# Editing an antibody Fv against hydroxymyristoyl-ACP dehydratase

Target, from unclassified Proteiniphilum: MWIDNYFTINRKSRIENADIYDVELNPDSEIYKGHFPGEPVSPGVCSIGMIVACASRSIGSPLEIHKISRCRFLSVISPQNKPDLQIRIELTDAVLADKKPGKVYQIEASIKHKELVCLSLKGELAERSGEV

Starting Fv, numbered sequentially along each chain: VH: QVQLQQSDAELVKPGASVKISCKASGYIDNNYKIHWVKQKPEQGLEWIGYIAMNTGFTKYNEKFKGKATLTADKSSSTAYMQLNSLTSEDSAVYFCKMTVDHYWGQGTTLTVSS VL: DIVMTQSQKFMSTSLGNRVSVTCKASQNINNYLAWFQQKPGQSPKTLIYSANQRHSGVPDRFTGSGSGTDFTLTINNVQSEDLAEYFCQQDYNKPYTFGGGTKLEIK

All structures and outcomes here are computed predictions, not measurements.

## 1. VH F57K

Is VH F57K likely to harm binding?

Prediction: No, it likely helps, and this mutant becomes the incumbent. In CDR-H2, VH Phe57 has no lasting contact. Lysine hydrogen-bonds to the target's Asn26 and forms a salt bridge with Asp28, so a long, positive side chain seems to suit this polar loop.

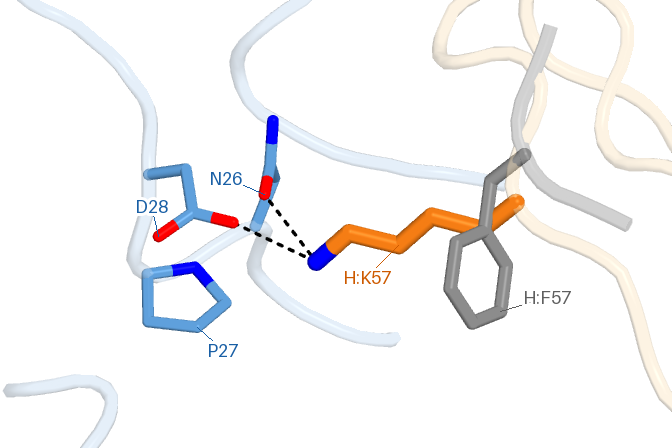
VH F57K beside target Asn26, Pro27 and Asp28, with the old side chain gray, the new one orange and target residues blue. Throughout, dashed lines are the polar contacts of just the one model drawn; only those that persist from model to model count as bonds in the text.

## 2. VH D29F, N30Y, K33R and V100Y

Do VH D29F, N30Y, K33R and V100Y together earn a place on a budget reserved for improvements?

Prediction: No, modelled binding drops sharply. In CDR-H1, VH Phe29 trades a salt bridge with target Arg57 for packing, Tyr30 only grazes the target, and Arg33 keeps lysine's polar partners but leaves target Thr8. VH Tyr100 adds a hydrogen bond to target Arg57, while VH Lys57 loses its salt bridge. The lost charge pairs may matter, but no edit is isolated.

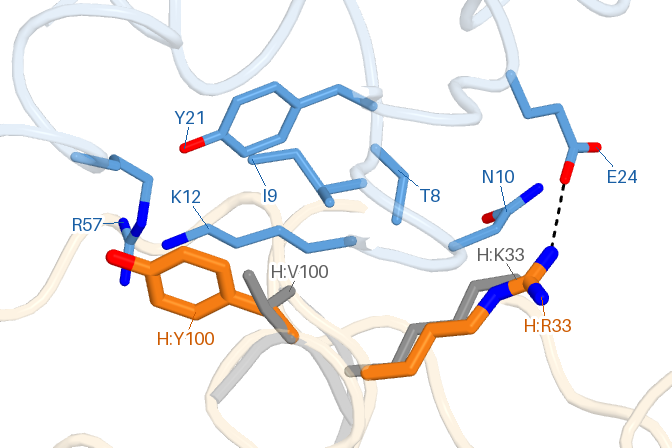
VH V100Y and K33R near target Ile9, Asn10, Glu24 and Arg57.

## 3. VH V100F

Hypothetically, would VH V100F loosen or tighten the Fv's hold on the target?

Prediction: Loosen it. In CDR-H3, VH Val100 rests against the target's Ile9, Lys12 and Arg57. Phenylalanine keeps these and adds Arg11, while VH Tyr27 loses its packing elsewhere. The contacts do not clearly explain the decline.

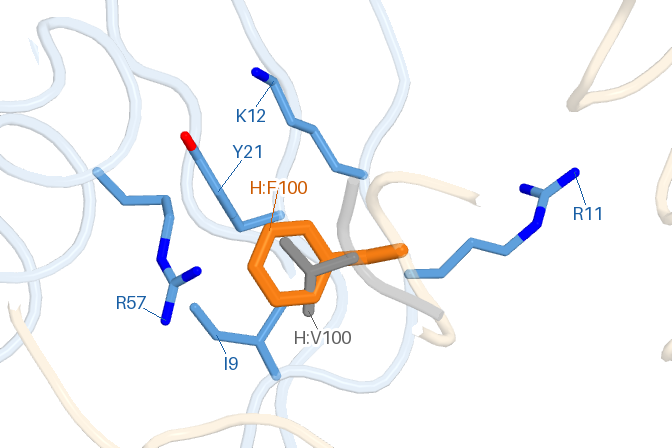
VH V100F among target Ile9, Arg11, Lys12 and Arg57.

## 4. VL D91W

Is VL D91W likely to be harmful?

Prediction: No, likely neutral. This CDR-L3 aspartate forms a salt bridge with target Arg11. Tryptophan instead makes a backbone hydrogen bond with that residue and lies along Arg11, Lys12 and Ser13, perhaps offsetting the lost charge pair.

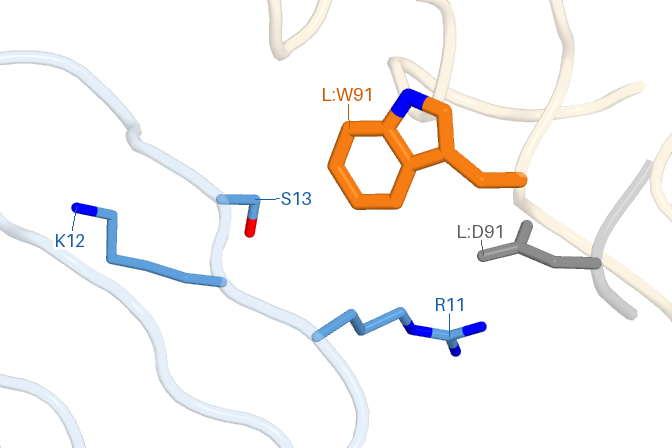
VL D91W beside target Arg11, Lys12 and Ser13.

## 5. VH N30D

If only improvements qualify, does VH N30D?

Prediction: It does not, as computed binding is about flat. Neither asparagine nor aspartate holds a contact from this CDR-H1 position. VH Tyr27 loses its packing and VH Ile28 gains some, with no evident net effect.

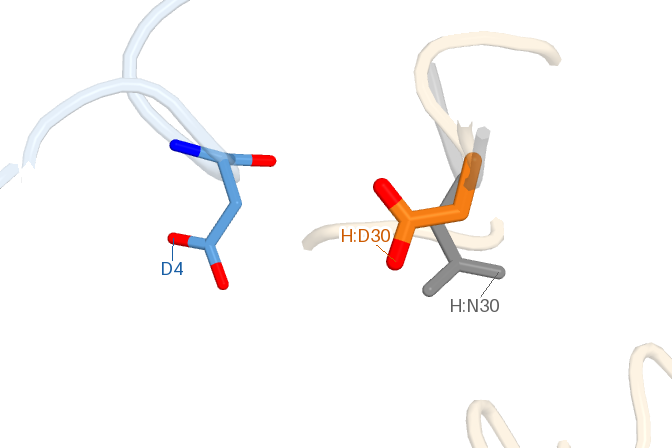
VH N30D with target Asp4.

## 6. VH K33R, T99N and H102Y with VL N31K

Would a mutant combining VH K33R, T99N and H102Y with VL N31K be a weaker or a stronger binder?

Prediction: Neither. VH Arg33 retains the target's Asn10 and Glu24 but not Thr8. In CDR-H3, glancing contacts become hydrogen bonds to the target backbone, from VH Asn99 to Ile9 and Asn10 and from VH Tyr102 to Lys12. VL Lys31 reaches target Ile15, while VL Ser50 loses its bond to target Arg11. Gains and losses may cancel.

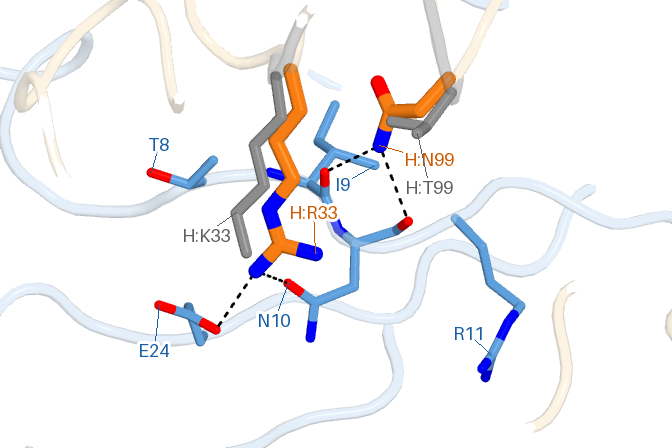
VH K33R and T99N near target Thr8, Ile9, Asn10 and Glu24.

## 7. VL S50R

Is VL S50R likely to hurt binding?

Prediction: No, it likely changes little. In CDR-L2, serine hydrogen-bonds to target Arg11. Arginine gains a salt bridge with target Asp22 but brings positive charge close to Arg11, and attraction and repulsion plausibly balance.

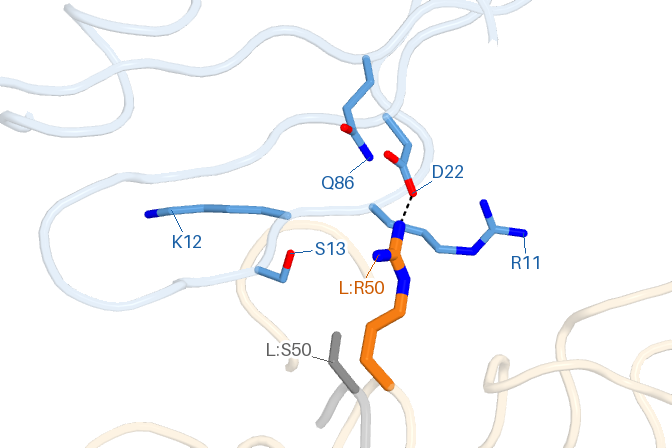
VL S50R near target Arg11 and Asp22.

## 8. VH A52T

Does VH A52T merit a budget kept for stronger binders?

Prediction: No, expected binding stays about level. The CDR-H2 alanine just brushes target Thr8, and threonine packs against it. There seems to be room for the larger side chain but little reward.

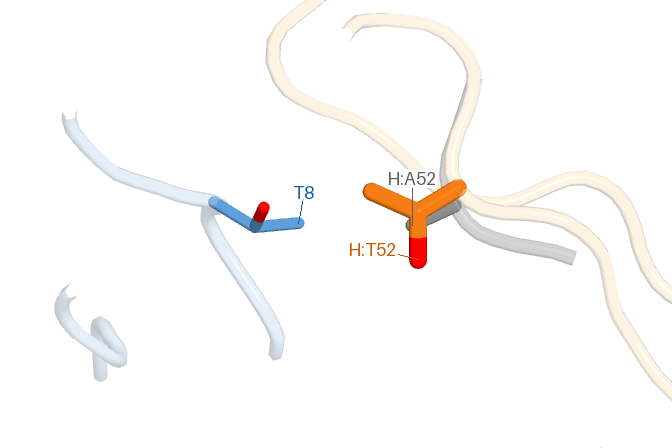
VH A52T beside target Thr8.

## 9. VH D101G

Would VH D101G strengthen or weaken binding?

Prediction: Weaken it. VH Asp101 in CDR-H3 forms a salt bridge with the target's Arg57, whereas glycine holds no contact. Removing the charge may be costly here, and glycine may also loosen the loop.

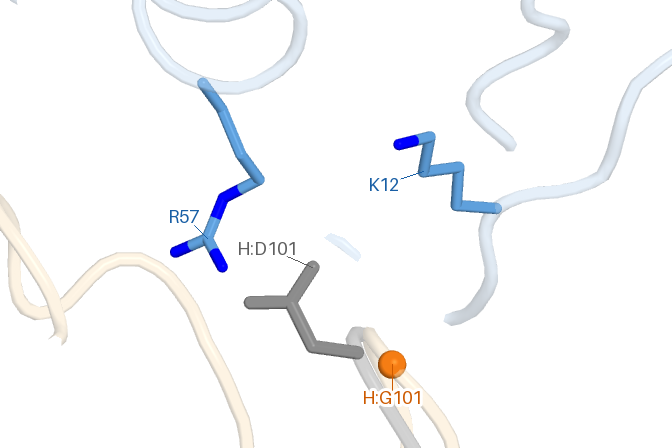
VH D101G near target Lys12 and Arg57.

## 10. VH Y27F and N54D with VL N31E and Y32Q

Are VH Y27F and N54D with VL N31E and Y32Q likely to be harmful?

Prediction: Yes, likely harmful. VH Asn54 in CDR-H2 hydrogen-bonds to the target's Thr8 and the backbone of Asp4 and Phe7. Aspartate keeps only Thr8, presumably because it cannot donate to backbone carbonyls. VH Phe27 and VL Glu31 make no lasting contact, while VL Gln32 still rests on target Arg11. VH N54D is a suspect, though the edits cannot be separated.

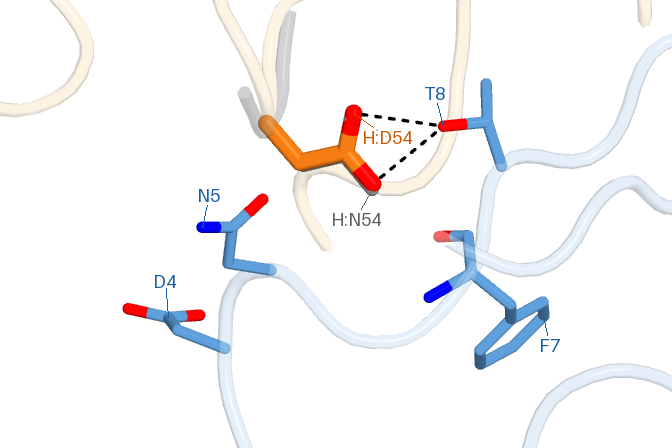
VH N54D near target Asp4, Phe7 and Thr8.

## 11. VH N54R

With funds only for improvements, does VH N54R qualify?

Prediction: No, modelled binding falls steeply. Arginine keeps the bond to the target's Asp4 backbone and packs against Asp4 and Asn5, but loses Phe7 and Thr8. The site appears to favor a short amide that reaches all three partners at once.

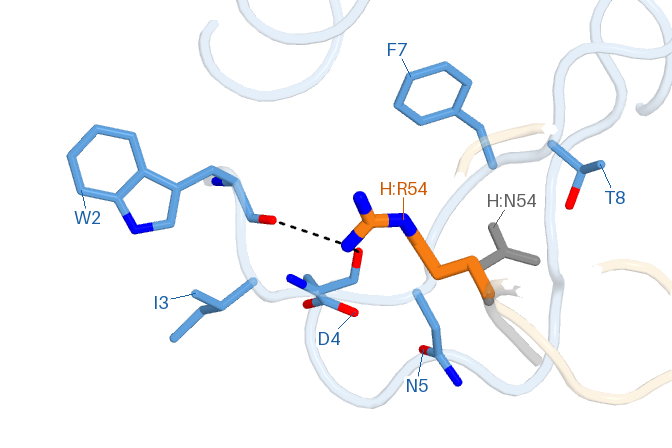
VH N54R near target Asp4, Asn5, Phe7 and Thr8.

## 12. VH K57L

Would the Fv bind less well or better with VH K57L?

Prediction: Less well. Leucine gives up the hydrogen bond to target Asn26 and the salt bridge with Asp28, and finds nothing in return. Like the original phenylalanine, it is nonpolar, which supports the view that lysine's charged tip matters.

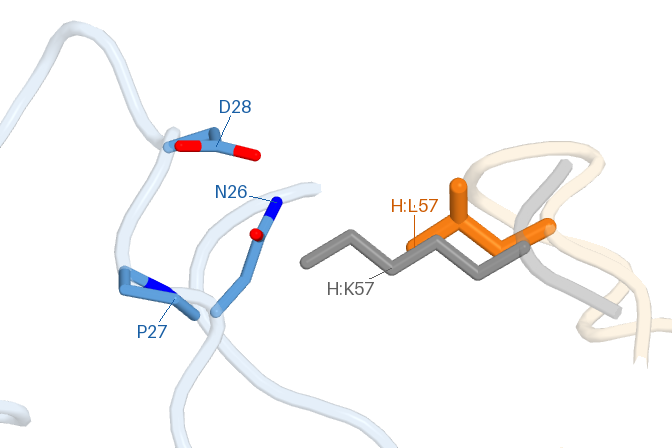
VH K57L beside target Asn26, Pro27 and Asp28.

## 13. VH N31G

Is VH N31G likely to damage binding?

Prediction: Yes, it likely does. VH Asn31 in CDR-H1 packs against target Phe7 and Ile9 and pairs backbone to backbone with Ile9. Glycine preserves only the backbone bond, suggesting that the side chain contributes too.

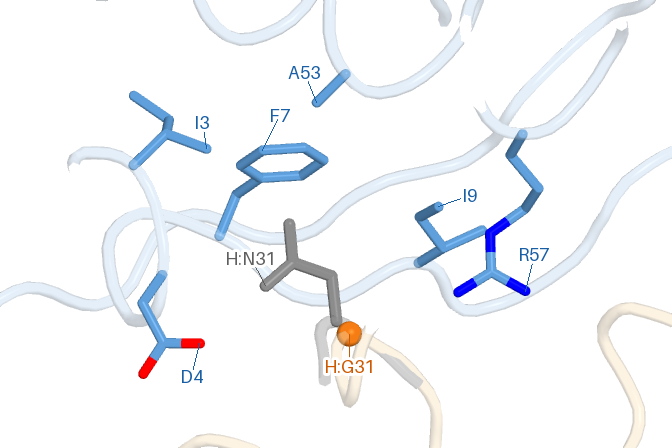
VH N31G near target Phe7 and Ile9.

## 14. VH N30D, N31I and N54D with VL Y32W

Do VH N30D, N31I and N54D with VL Y32W qualify as an improvement worth funding?

Prediction: No, computed binding is far weaker. VH Asp30 now sits near the like charge of target Asp4, and VH Asp54 again loses both bonds to the target backbone. VH Ile31 keeps asparagine's contacts, and VL Trp32 extends its packing from target Arg11 to Asp22. VH N30D alone is predicted to be neutral, but two new acids near target Asp4 may be poorly tolerated. The cause is not isolated.

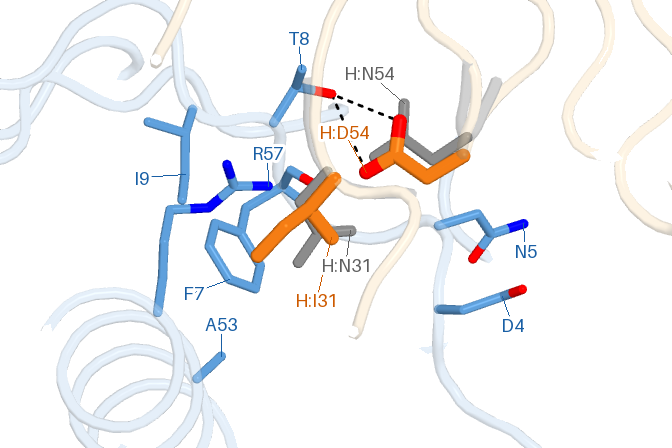
VH N31I and N54D near target Asp4, Phe7, Thr8 and Ile9.

## 15. VH N31R

Hypothetically, would VH N31R give a weaker or a stronger binder?

Prediction: Stronger, and this mutant becomes the incumbent. Arginine keeps the packing on target Phe7 and the backbone bond with Ile9, though not the packing on Ile9. It adds a salt bridge with target Asp4 and a hydrogen bond to the Ile3 backbone. Its reach and charge probably suit this acidic helical patch.

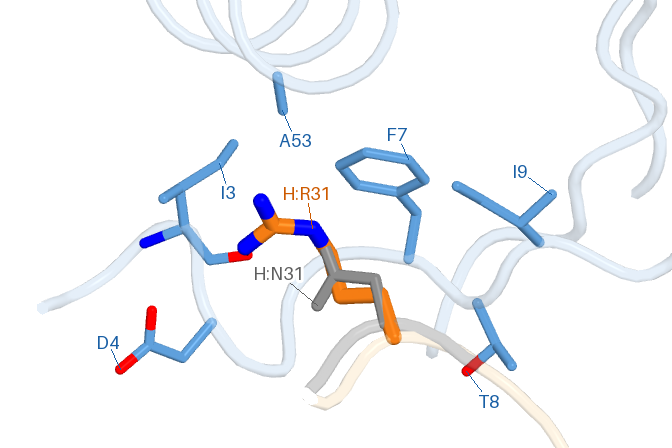
VH N31R near target Ile3, Asp4, Phe7 and Ile9.

## 16. VH T55L, T99N and V100F with VL P95L

Are VH T55L, T99N and V100F with VL P95L likely to harm binding?

Prediction: No, they likely help, and all four carry forward in the new incumbent. VH Leu55 packs on target Asn5 and Asn26, as threonine does. VH Asn99 bonds to the target backbone at Ile9 as well as Asn10, and VH Phe100 extends its packing to target Arg11 and Lys12.

VL Leu95 makes no lasting contact, but neighboring VL Lys94 gains salt bridges with target Glu24 and Asp84. VH Asp101 loses its bridge to target Arg57. No single edit can be credited, and since VH V100F alone is predicted to hurt the earlier incumbent, context seems to matter.

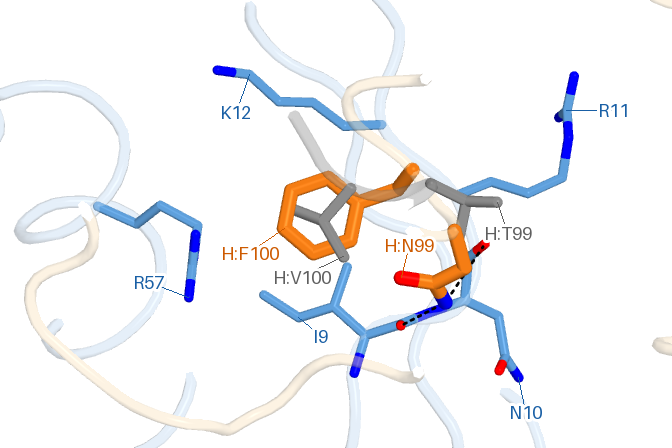
VH V100F and T99N near target Ile9, Asn10, Arg11, Lys12 and Arg57.

## 17. VH Y32M

Does VH Y32M qualify for a budget limited to gains?

Prediction: It does not, as expected binding is about unchanged. Both side chains only skim target Thr8 and Ile9 from CDR-H1. The salt bridge to target Arg57 passes from VH Asp29 to VH Asp101, apparently an even exchange.

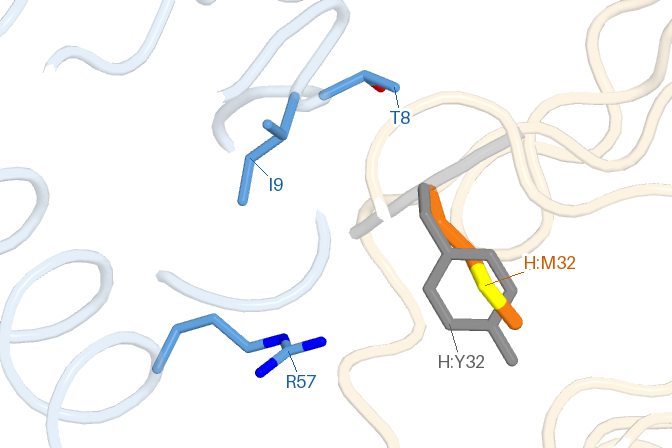
VH Y32M near target Thr8, Ile9 and Arg57.

## What this target wants

The best design is mutant 16, which carries VH N31R, T55L, F57K, T99N and V100F with VL P95L. It is predicted to bind far better than the start, with a confidently modelled interface.

Final sequence: VH: QVQLQQSDAELVKPGASVKISCKASGYIDNRYKIHWVKQKPEQGLEWIGYIAMNLGKTKYNEKFKGKATLTADKSSSTAYMQLNSLTSEDSAVYFCKMNFDHYWGQGTTLTVSS VL: DIVMTQSQKFMSTSLGNRVSVTCKASQNINNYLAWFQQKPGQSPKTLIYSANQRHSGVPDRFTGSGSGTDFTLTINNVQSEDLAEYFCQQDYNKLYTFGGGTKLEIK

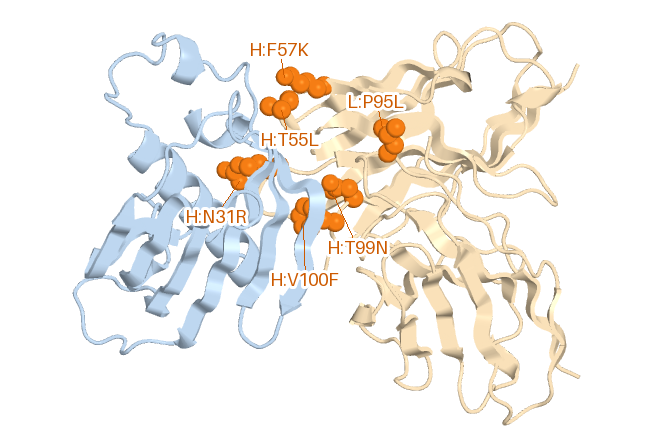
The final complex, with the target pale blue, the binder pale orange and side chains that differ from the start as orange spheres.

The predictions favor long, positive side chains facing the target's acids. VH Arg31 at target Asp4 and VH Lys57 at target Asp28 have the clearest support, each from a single edit. VH Lys33 also pairs with target Glu24, and VL Lys94 with Glu24 and Asp84.

Along the target strand from Phe7 to Lys12, they favor asparagine at VH 54 for its hydrogen bonds. VH Asn99 and Phe100 also engage this strand, but are favored only in combination with other edits. Target Arg57 appears to want an acidic partner, VH Asp29 or Asp101, while target Arg11 accepts either aspartate or tryptophan at VL 91.

The predictions discourage replacing VH Asn54, putting glycine at VH 31 or 101, and using nonpolar residues at VH 57. Adding acids near target Asp4 looks risky in combination, and extra contacts alone are no assurance of better predicted binding.